Q: How does a nanobody grip a helical surface where leucine, tyrosine and methionine lie among charged side chains? The target is Coiled-coil-helix-coiled-coil-helix domain-containing protein 7 from Apocrita, possibly just one domain of it.

Target sequence: MAKNRSEIEAAKQQLILDNPCHEESEGSRRCLEKNNYNYDACTLYFDNFKACKKFWNEVKWSRKRQGITPPLPLPDDRKKIKAEYMEKMRR

Starting nanobody: QLQLVESGGGLVQAGGSLRLSCTASGSTYRAGWFRQGPGKEREFVAVINGDGGTTYYVDSVKGRFTISRDNAKNTLYLQMNSLKSEDTAVYYCAAVVSKENLRLYWGKGTRVTVSS

Backbone model:
Amino acid sequence: MAKNRSEIEAAKQQLILDNPCHEESEGSRRCLEKNNYNYDACTLYFDNFKACKKFWNEVKWSRKRQGITPPLPLPDDRKKIKAEYMEKMRR
Amino acid sequence: QLQLVESGGGLVQAGGSLRLSCTASGSTYRAGWFRQGPGKEREFVAVINGDGGTTYYVDSVKGRFTISRDNAKNTLYLQMNSLKSEDTAVYYCAAVVSKENLRLYWGKGTRVTVSS
Repeated sequence: MAKNRSEIEAAKQQLILDNPCHEESEGSRRCLEKNNYNYDACTLYFDNFKACKKFWNEVKWSRKRQGITPPLPLPDDRKKIKAEYMEKMRR
Repeated sequence: QLQLVESGGGLVQAGGSLRLSCTASGSTYRAGWFRQGPGKEREFVAVINGDGGTTYYVDSVKGRFTISRDNAKNTLYLQMNSLKSEDTAVYYCAAVVSKENLRLYWGKGTRVTVSS
């Protein structure tokens, strides 16, 4: 059965909820598609995706140790929490 | 925060040459050039490793464009020869700081217009 437009949008929103690096992942995927899957052309996008994953994994780990739920912040909170952790990591 | 500033863009006739520069506020590891033409998505042009020895180019610019770097000056270059109208775009410098900090930084871009 073919998915309608509202089901497609709901699935997209769930991917964003589960993956704080969804945009970075999409950037890598689009680069590969445009470059015939030549990985060398897209190494800077891969670097960026790795950095995003590392950052949010550290945030999740920190929050789990503190007993904060949910460990992965909800999308609405991510901008603020990113700013807080970036400032903390400058010390 | 790494800052990247491009320069060298301008208006040039088809068949001409132009050299773009990108000055970084500190050292970089992998760096490259991207471009966004009118009505198009940003696309890869060229990338160079930190040591300057390994480069890769999109097929449409091979043999015409040369990426290089001067690590003493924290500067990335793009020499563009045999320019064509399809090379018209805003050119963006992009770089990551080190193997340990792979966050990608972007410049604000420099415009290149190739006229007939």

A: It has to cover the greasy patches while leaving charged groups with water or a partner. Every structure and binding change here is computed, reflecting how a model rates each variant's interface, and none is measured. Numbering is sequential along each chain, with no antibody scheme.

At the start, binder F34, V47 and L104 gather around target L44, while binder R30 forms a salt bridge with target D47. Each trial is compared with the incumbent, the best design so far.

Q: What comes of R to Y at position 30 together with L to R at position 102?

A: The pair is predicted to diminish binding. In the starting design, binder R30 pairs with target D47 and hydrogen-bonds to target T43, while binder L102 rests against target D47 and K50. The variant cannot be placed reliably, so neither swap can be singled out.

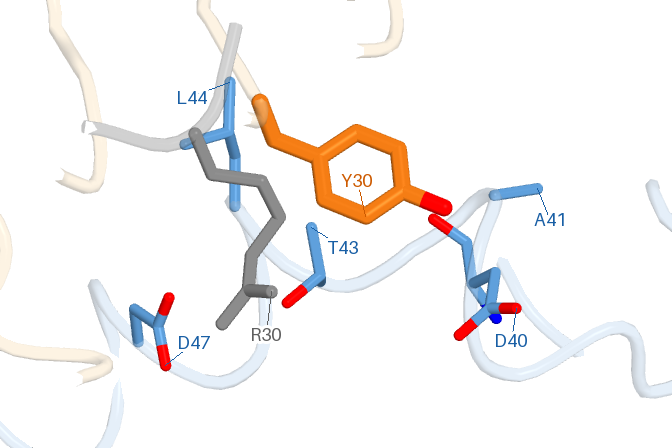
R to Y at position 30 near target D40, A41, T43, L44 and D47, with the old side chain gray, the new one orange and target residues blue. Each close-up shows one of several predicted models, with close polar atoms joined by dashes; the text counts only contacts that most of the models share.

Q: What about Y to H at position 56 with N to D at position 101?

A: The modelled interaction gets stronger, and both swaps enter the incumbent. Binder Y56 touches target N38, D40 and A41, hydrogen-bonding to the first, whereas the smaller histidine keeps only D40. Binder position 101 has no lasting contact in either form, and binder R103 gains one with target A51. These contacts do not show why the pair helps or which swap matters.

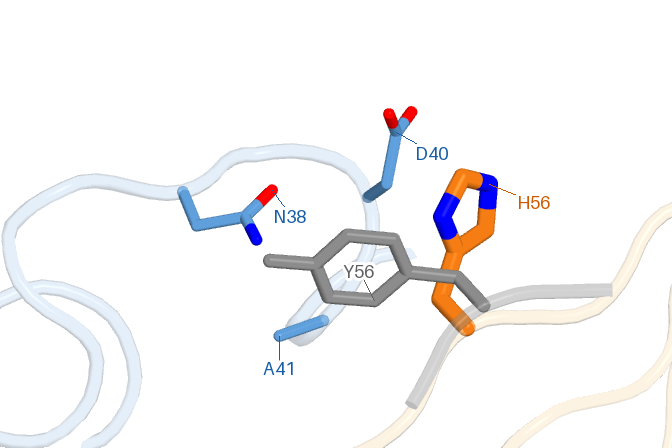
Y to H at position 56, beside target N38, D40 and A41.

Q: How does L to I at position 104 fare?

A: It underperforms in silico. Both isomers lie against target L44 and N48 and make a backbone hydrogen bond to N48, and binder L102 even adds another. The contacts leave the loss unexplained, though branching nearer the backbone may fit less comfortably.

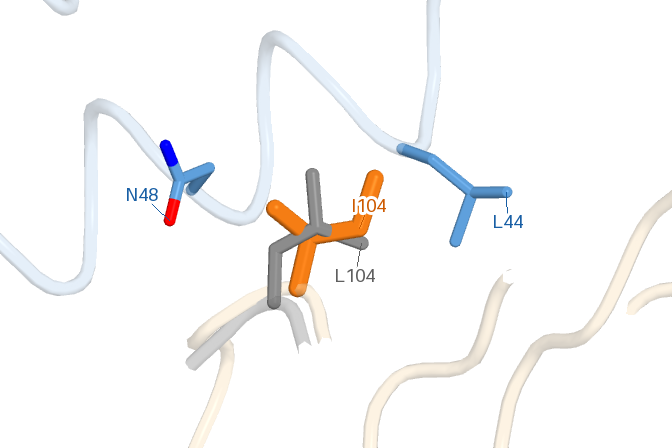
L to I at position 104, with target L44 and N48.

Q: And L to P at position 102?

A: This swap is predicted to boost binding and is carried forward. Leucine lies on the charged target residues D47 and K50. Proline instead settles against target C52, F55, K82 and M86, with a backbone hydrogen bond to N48. Its rigid ring plausibly shapes the loop to reach this more hydrophobic patch.

The surroundings shift too. Binder E100 gains a salt bridge with target K54, binder Y29 meets target D47, and binder R103 leaves target A51. Binder L104 reaches target Y45 but loses its hydrogen bond to target N48.

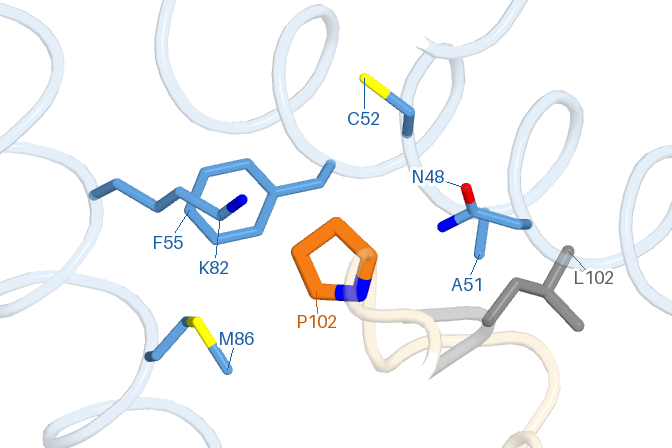
L to P at position 102, with the old binder laid onto the new pose, amid target N48, A51, C52, F55, K82 and M86.

Q: What happens with R to N at position 30 plus H to R at position 56?

A: Together they are predicted to be severely damaging. In the incumbent, binder R30 contacts target T43, L44 and D47, and binder H56 leans on target D40. Arginine might seem a natural partner for that aspartate, but no dependable binding geometry emerges, and either swap could be responsible.

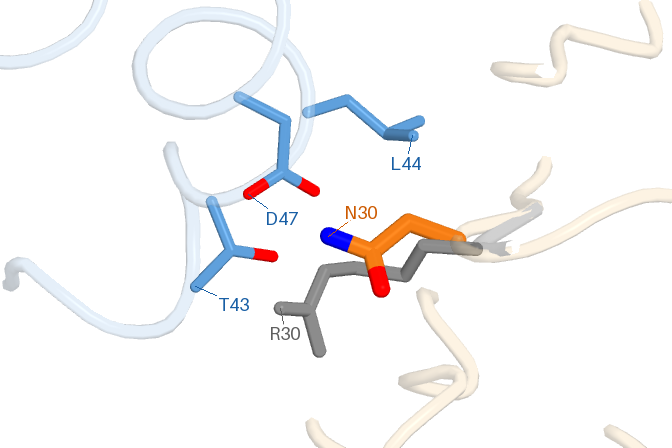
R to N at position 30, overlaid on the earlier pose by target T43, L44 and D47.

Q: What does G to L at position 32 do?

A: The modelled interaction gets much weaker. Binder G32 only grazes target L44, and the leucine variant has no convincing placement. Glycine lacks a side chain, so it may be leaving room that the target or neighbouring binder residues need.

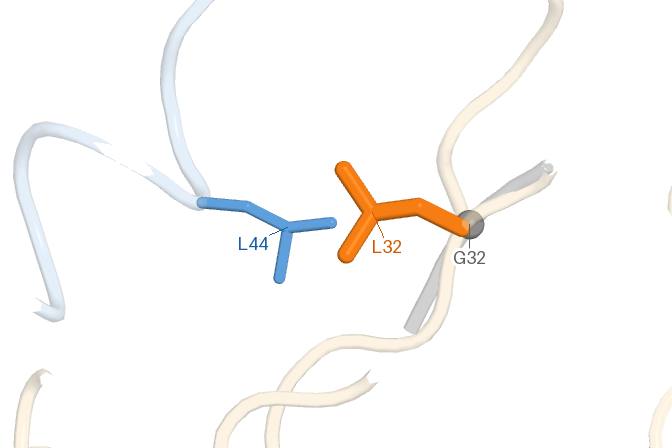
G to L at position 32, overlaid on the earlier pose next to target L44.

Q: How about R to H at position 103?

A: Histidine is predicted to diminish binding. Binder R103 lies against target M86, while the shorter histidine merely brushes target N48. The backbone hydrogen bond to target N48 also passes from binder P102 to L104, suggesting that the loop sits differently.

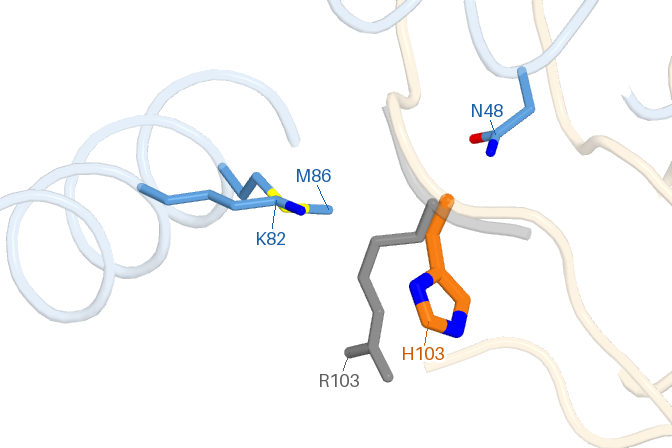
R to H at position 103, with target N48, K82 and M86.

Q: Suppose a trial combines Y to R at position 29 and V to M at position 96?

A: The pair is predicted to be tolerated, with no clear change, so the incumbent stays. Binder position 29 loses its contact with target D47, and methionine touches target D47 and N48 where valine touches L44 and D47. Binder D101 and P102 gain packing on target M86 and A51, respectively. Gains and losses may simply cancel.

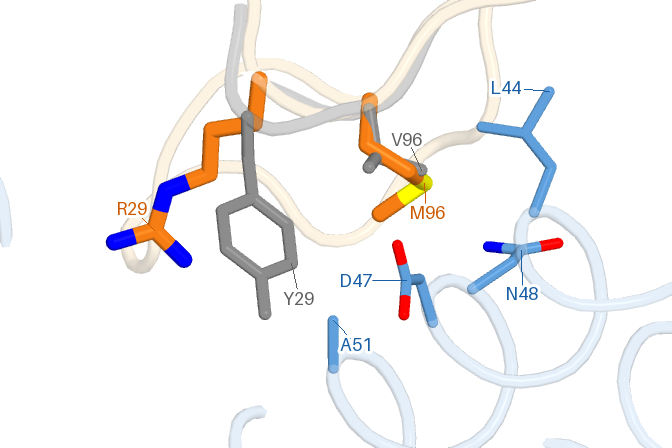
V to M at position 96 and Y to R at position 29, with target L44, D47, N48 and A51.

Q: What of G to S at position 50 alongside P to G at position 102?

A: That variant underperforms heavily in silico. Binder position 50 makes no persistent contact either way. Glycine at 102 still hydrogen-bonds to target N48 through its backbone, but proline's packing on target C52, F55, K82 and M86 disappears, and binder V96 leaves target D47. Losing the ring is the likelier cause, although the serine is not tested separately.

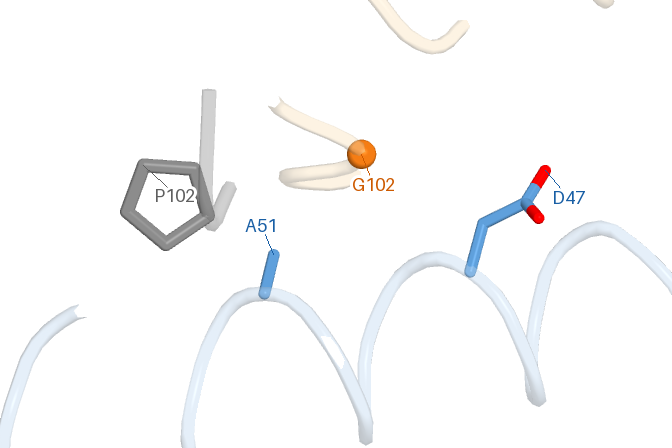
P to G at position 102, with the old binder laid onto the new pose, near target D47 and A51.

Q: And Y to F at position 29 with D to Y at position 101?

A: The modelled interaction weakens. Either ring at binder position 29 rests on target D47. Binder D101 only skims target A51 and M86, whereas tyrosine covers target F55, K82 and M86. However, binder E100 loses its salt bridge, and binder P102 loses both target K82 and its hydrogen bond to target N48. The tyrosine may compete for a patch that proline already uses.

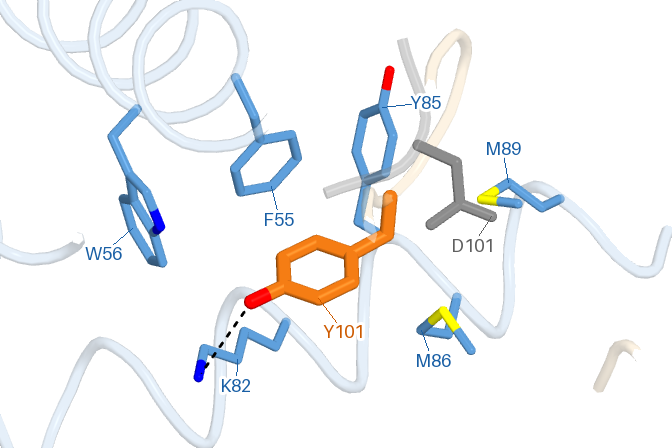
D to Y at position 101, with target F55, W56, K82, Y85, M86 and M89.

Q: What is the effect of A to Y at position 31?

A: It is predicted to be damaging. Tyrosine, like alanine, makes only glancing contact with target L44, and binder Y29 loses its hold on target D47. The added bulk seems to disturb the loop without covering more of the target.

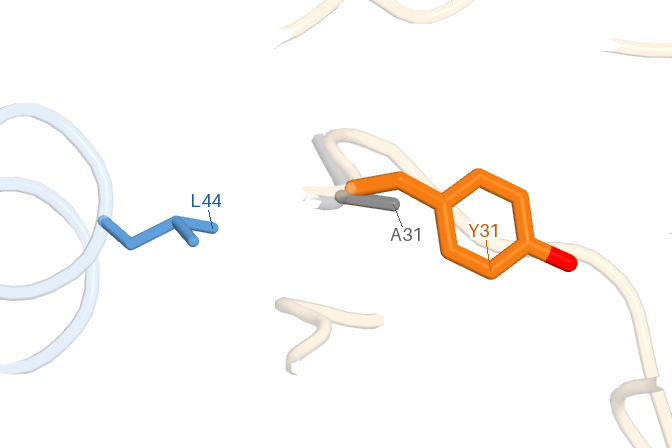
A to Y at position 31, beside target L44.

Q: How does A to K at position 94 turn out?

A: Lysine is predicted to diminish binding sharply. Binder A94 sits just within reach of target L44, and the variant yields no trustworthy complex. A long, charged side chain is probably hard to accommodate so near that hydrophobic contact.

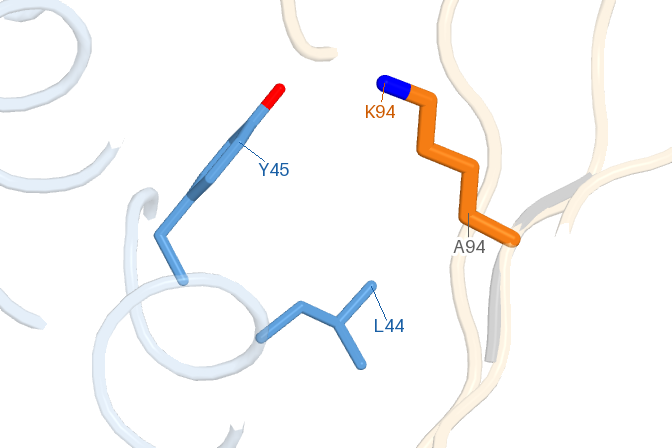
A to K at position 94, overlaid on the earlier pose by target L44 and Y45.

Q: What about L to F at position 104?

A: The modelled interaction becomes far weaker. In the incumbent, binder L104 fits against target Y45 and N48. Phenylalanine meets target L44 and N48 instead, and binder R103 comes away from target M86. Both side chains are hydrophobic, so shape appears to matter here.

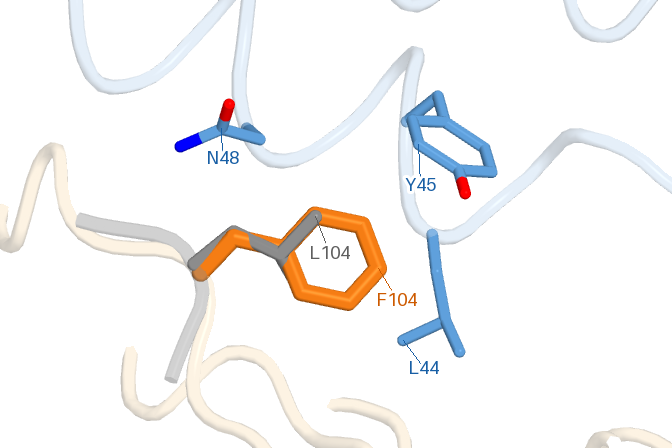
L to F at position 104, with target L44, Y45 and N48.

Q: And R to S at position 30?

A: Serine outperforms arginine in silico and joins the incumbent. The salt bridge to target D47 and the packing on target T43 and L44 give way to a hydrogen bond with D47. Binder V96 adds contact with target N48 and binder E100 with target K54, while binder Y29 leaves target D47. A short polar group may satisfy the aspartate while letting the neighbouring loop settle, so a salt bridge is not automatically the better option.

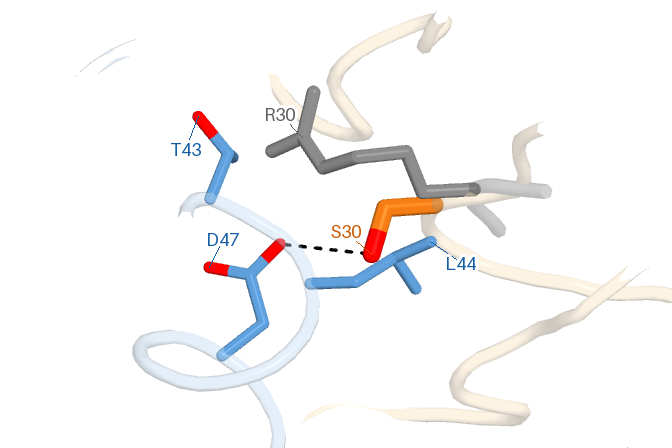
R to S at position 30, with target T43, L44 and D47.

Q: What does E to Q at position 100 bring?

A: Predicted binding is essentially unchanged, and glutamate stays. Glutamine gives up the salt bridge to target K54 but still lies against it. Meanwhile binder Y29 regains target D47, and binder N49 hydrogen-bonds to target T43. Perhaps the charge contributes little, or these contacts compensate.

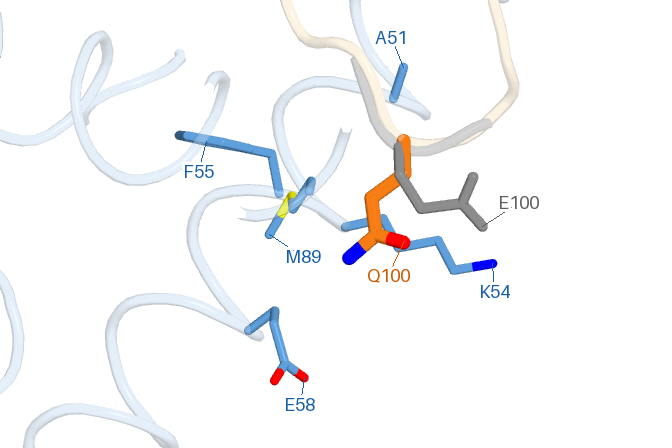
E to Q at position 100, with target A51, K54, F55, E58 and M89.

Q: How do V to T at position 96 and R to F at position 103 do together?

A: They underperform by a wide margin in silico. Threonine hydrogen-bonds to target D47 but sheds valine's contacts with target L44 and N48. Binder R103 touches target M86 near the positive target K82, while phenylalanine lies on both and adds target Y85. Either swap could account for the drop, despite the new contacts.

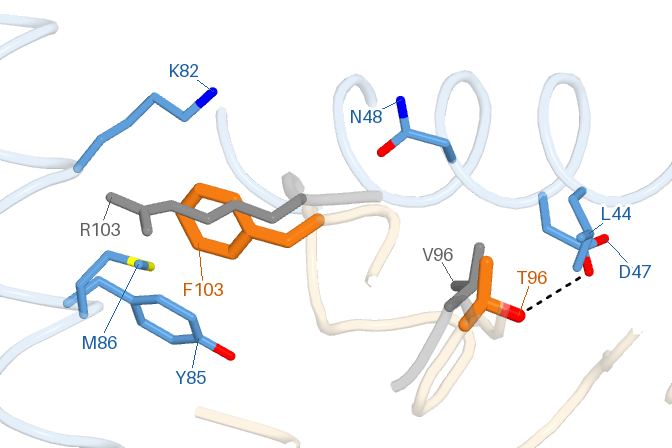
R to F at position 103 and V to T at position 96, with target L44, D47, N48, K82, Y85 and M86.

Q: And R to L at position 103?

A: It is predicted to be strongly damaging. Leucine keeps target M86, packs against target K82 and removes the like charge beside it, while binder D101 gains a salt bridge with target R90. All of that looks favorable, so the contacts do not explain the result.

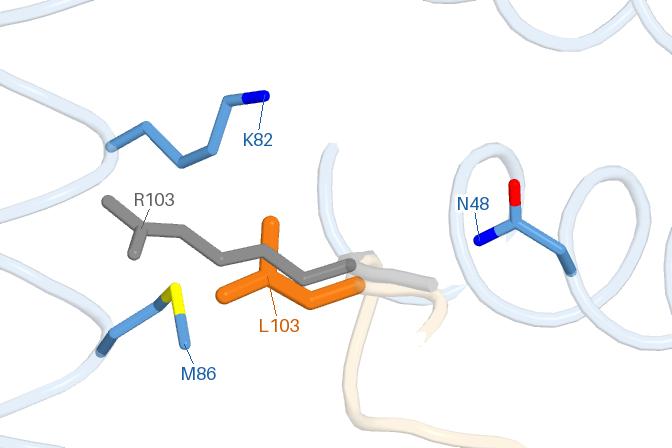
R to L at position 103, with target N48, K82 and M86.

Q: What follows from L to E at position 104?

A: The modelled interaction gets much weaker. Leucine lies against target Y45 and N48, whereas the glutamate variant finds no reliable docking position. Burying a carboxylate there would probably strip away its water without supplying a positive partner.

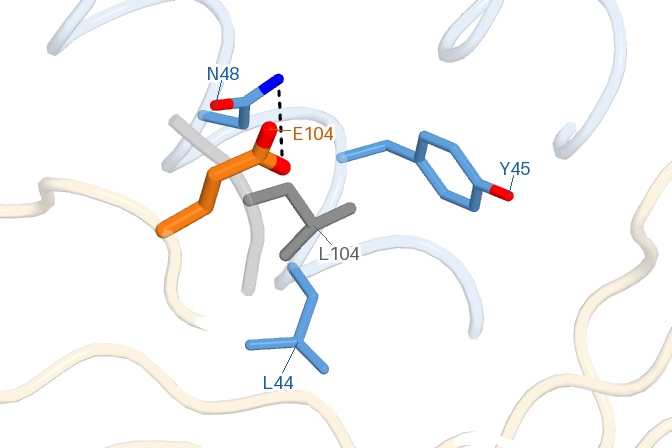
L to E at position 104, with target L44, Y45 and N48.

Q: Which design comes out best overall?

A: It carries R to S at position 30, Y to H at position 56, N to D at position 101 and L to P at position 102. It far outperforms the start in silico, with moderate confidence in its predicted interface.

Final sequence: QLQLVESGGGLVQAGGSLRLSCTASGSTYSAGWFRQGPGKEREFVAVINGDGGTTHYVDSVKGRFTISRDNAKNTLYLQMNSLKSEDTAVYYCAAVVSKEDPRLYWGKGTRVTVSS

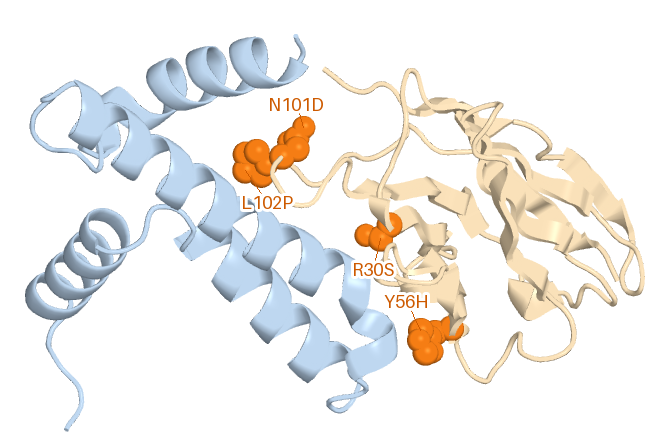
The whole final complex, with the target pale blue, the binder pale orange and side chains that differ from the start as orange spheres.

Q: So what does this target want from a binder?

A: The predictions favor hydrophobic cover on two patches. Binder F34, F44, V47, V96 and L104 cover the one around target A41, L44 and Y45, with leucine preferred at 104 over isoleucine, phenylalanine or glutamate. Proline at binder position 102 reaches the other, around target C52, F55 and M86, and arginine is preferred at 103 despite the nearby target lysine.

Polar partners complete the modelled interface. Small binder S30 hydrogen-bonds to target D47, and binder H56, favored as a pair with binder D101, does so to target D40. Binder E41 pairs with target K34 and binder E100 with target K54, though glutamine serves about as well at 100.

The predictions disfavor bulk at binder positions 31 and 32, lysine at 94 and negative charge at 104, all close to the patch around target L44.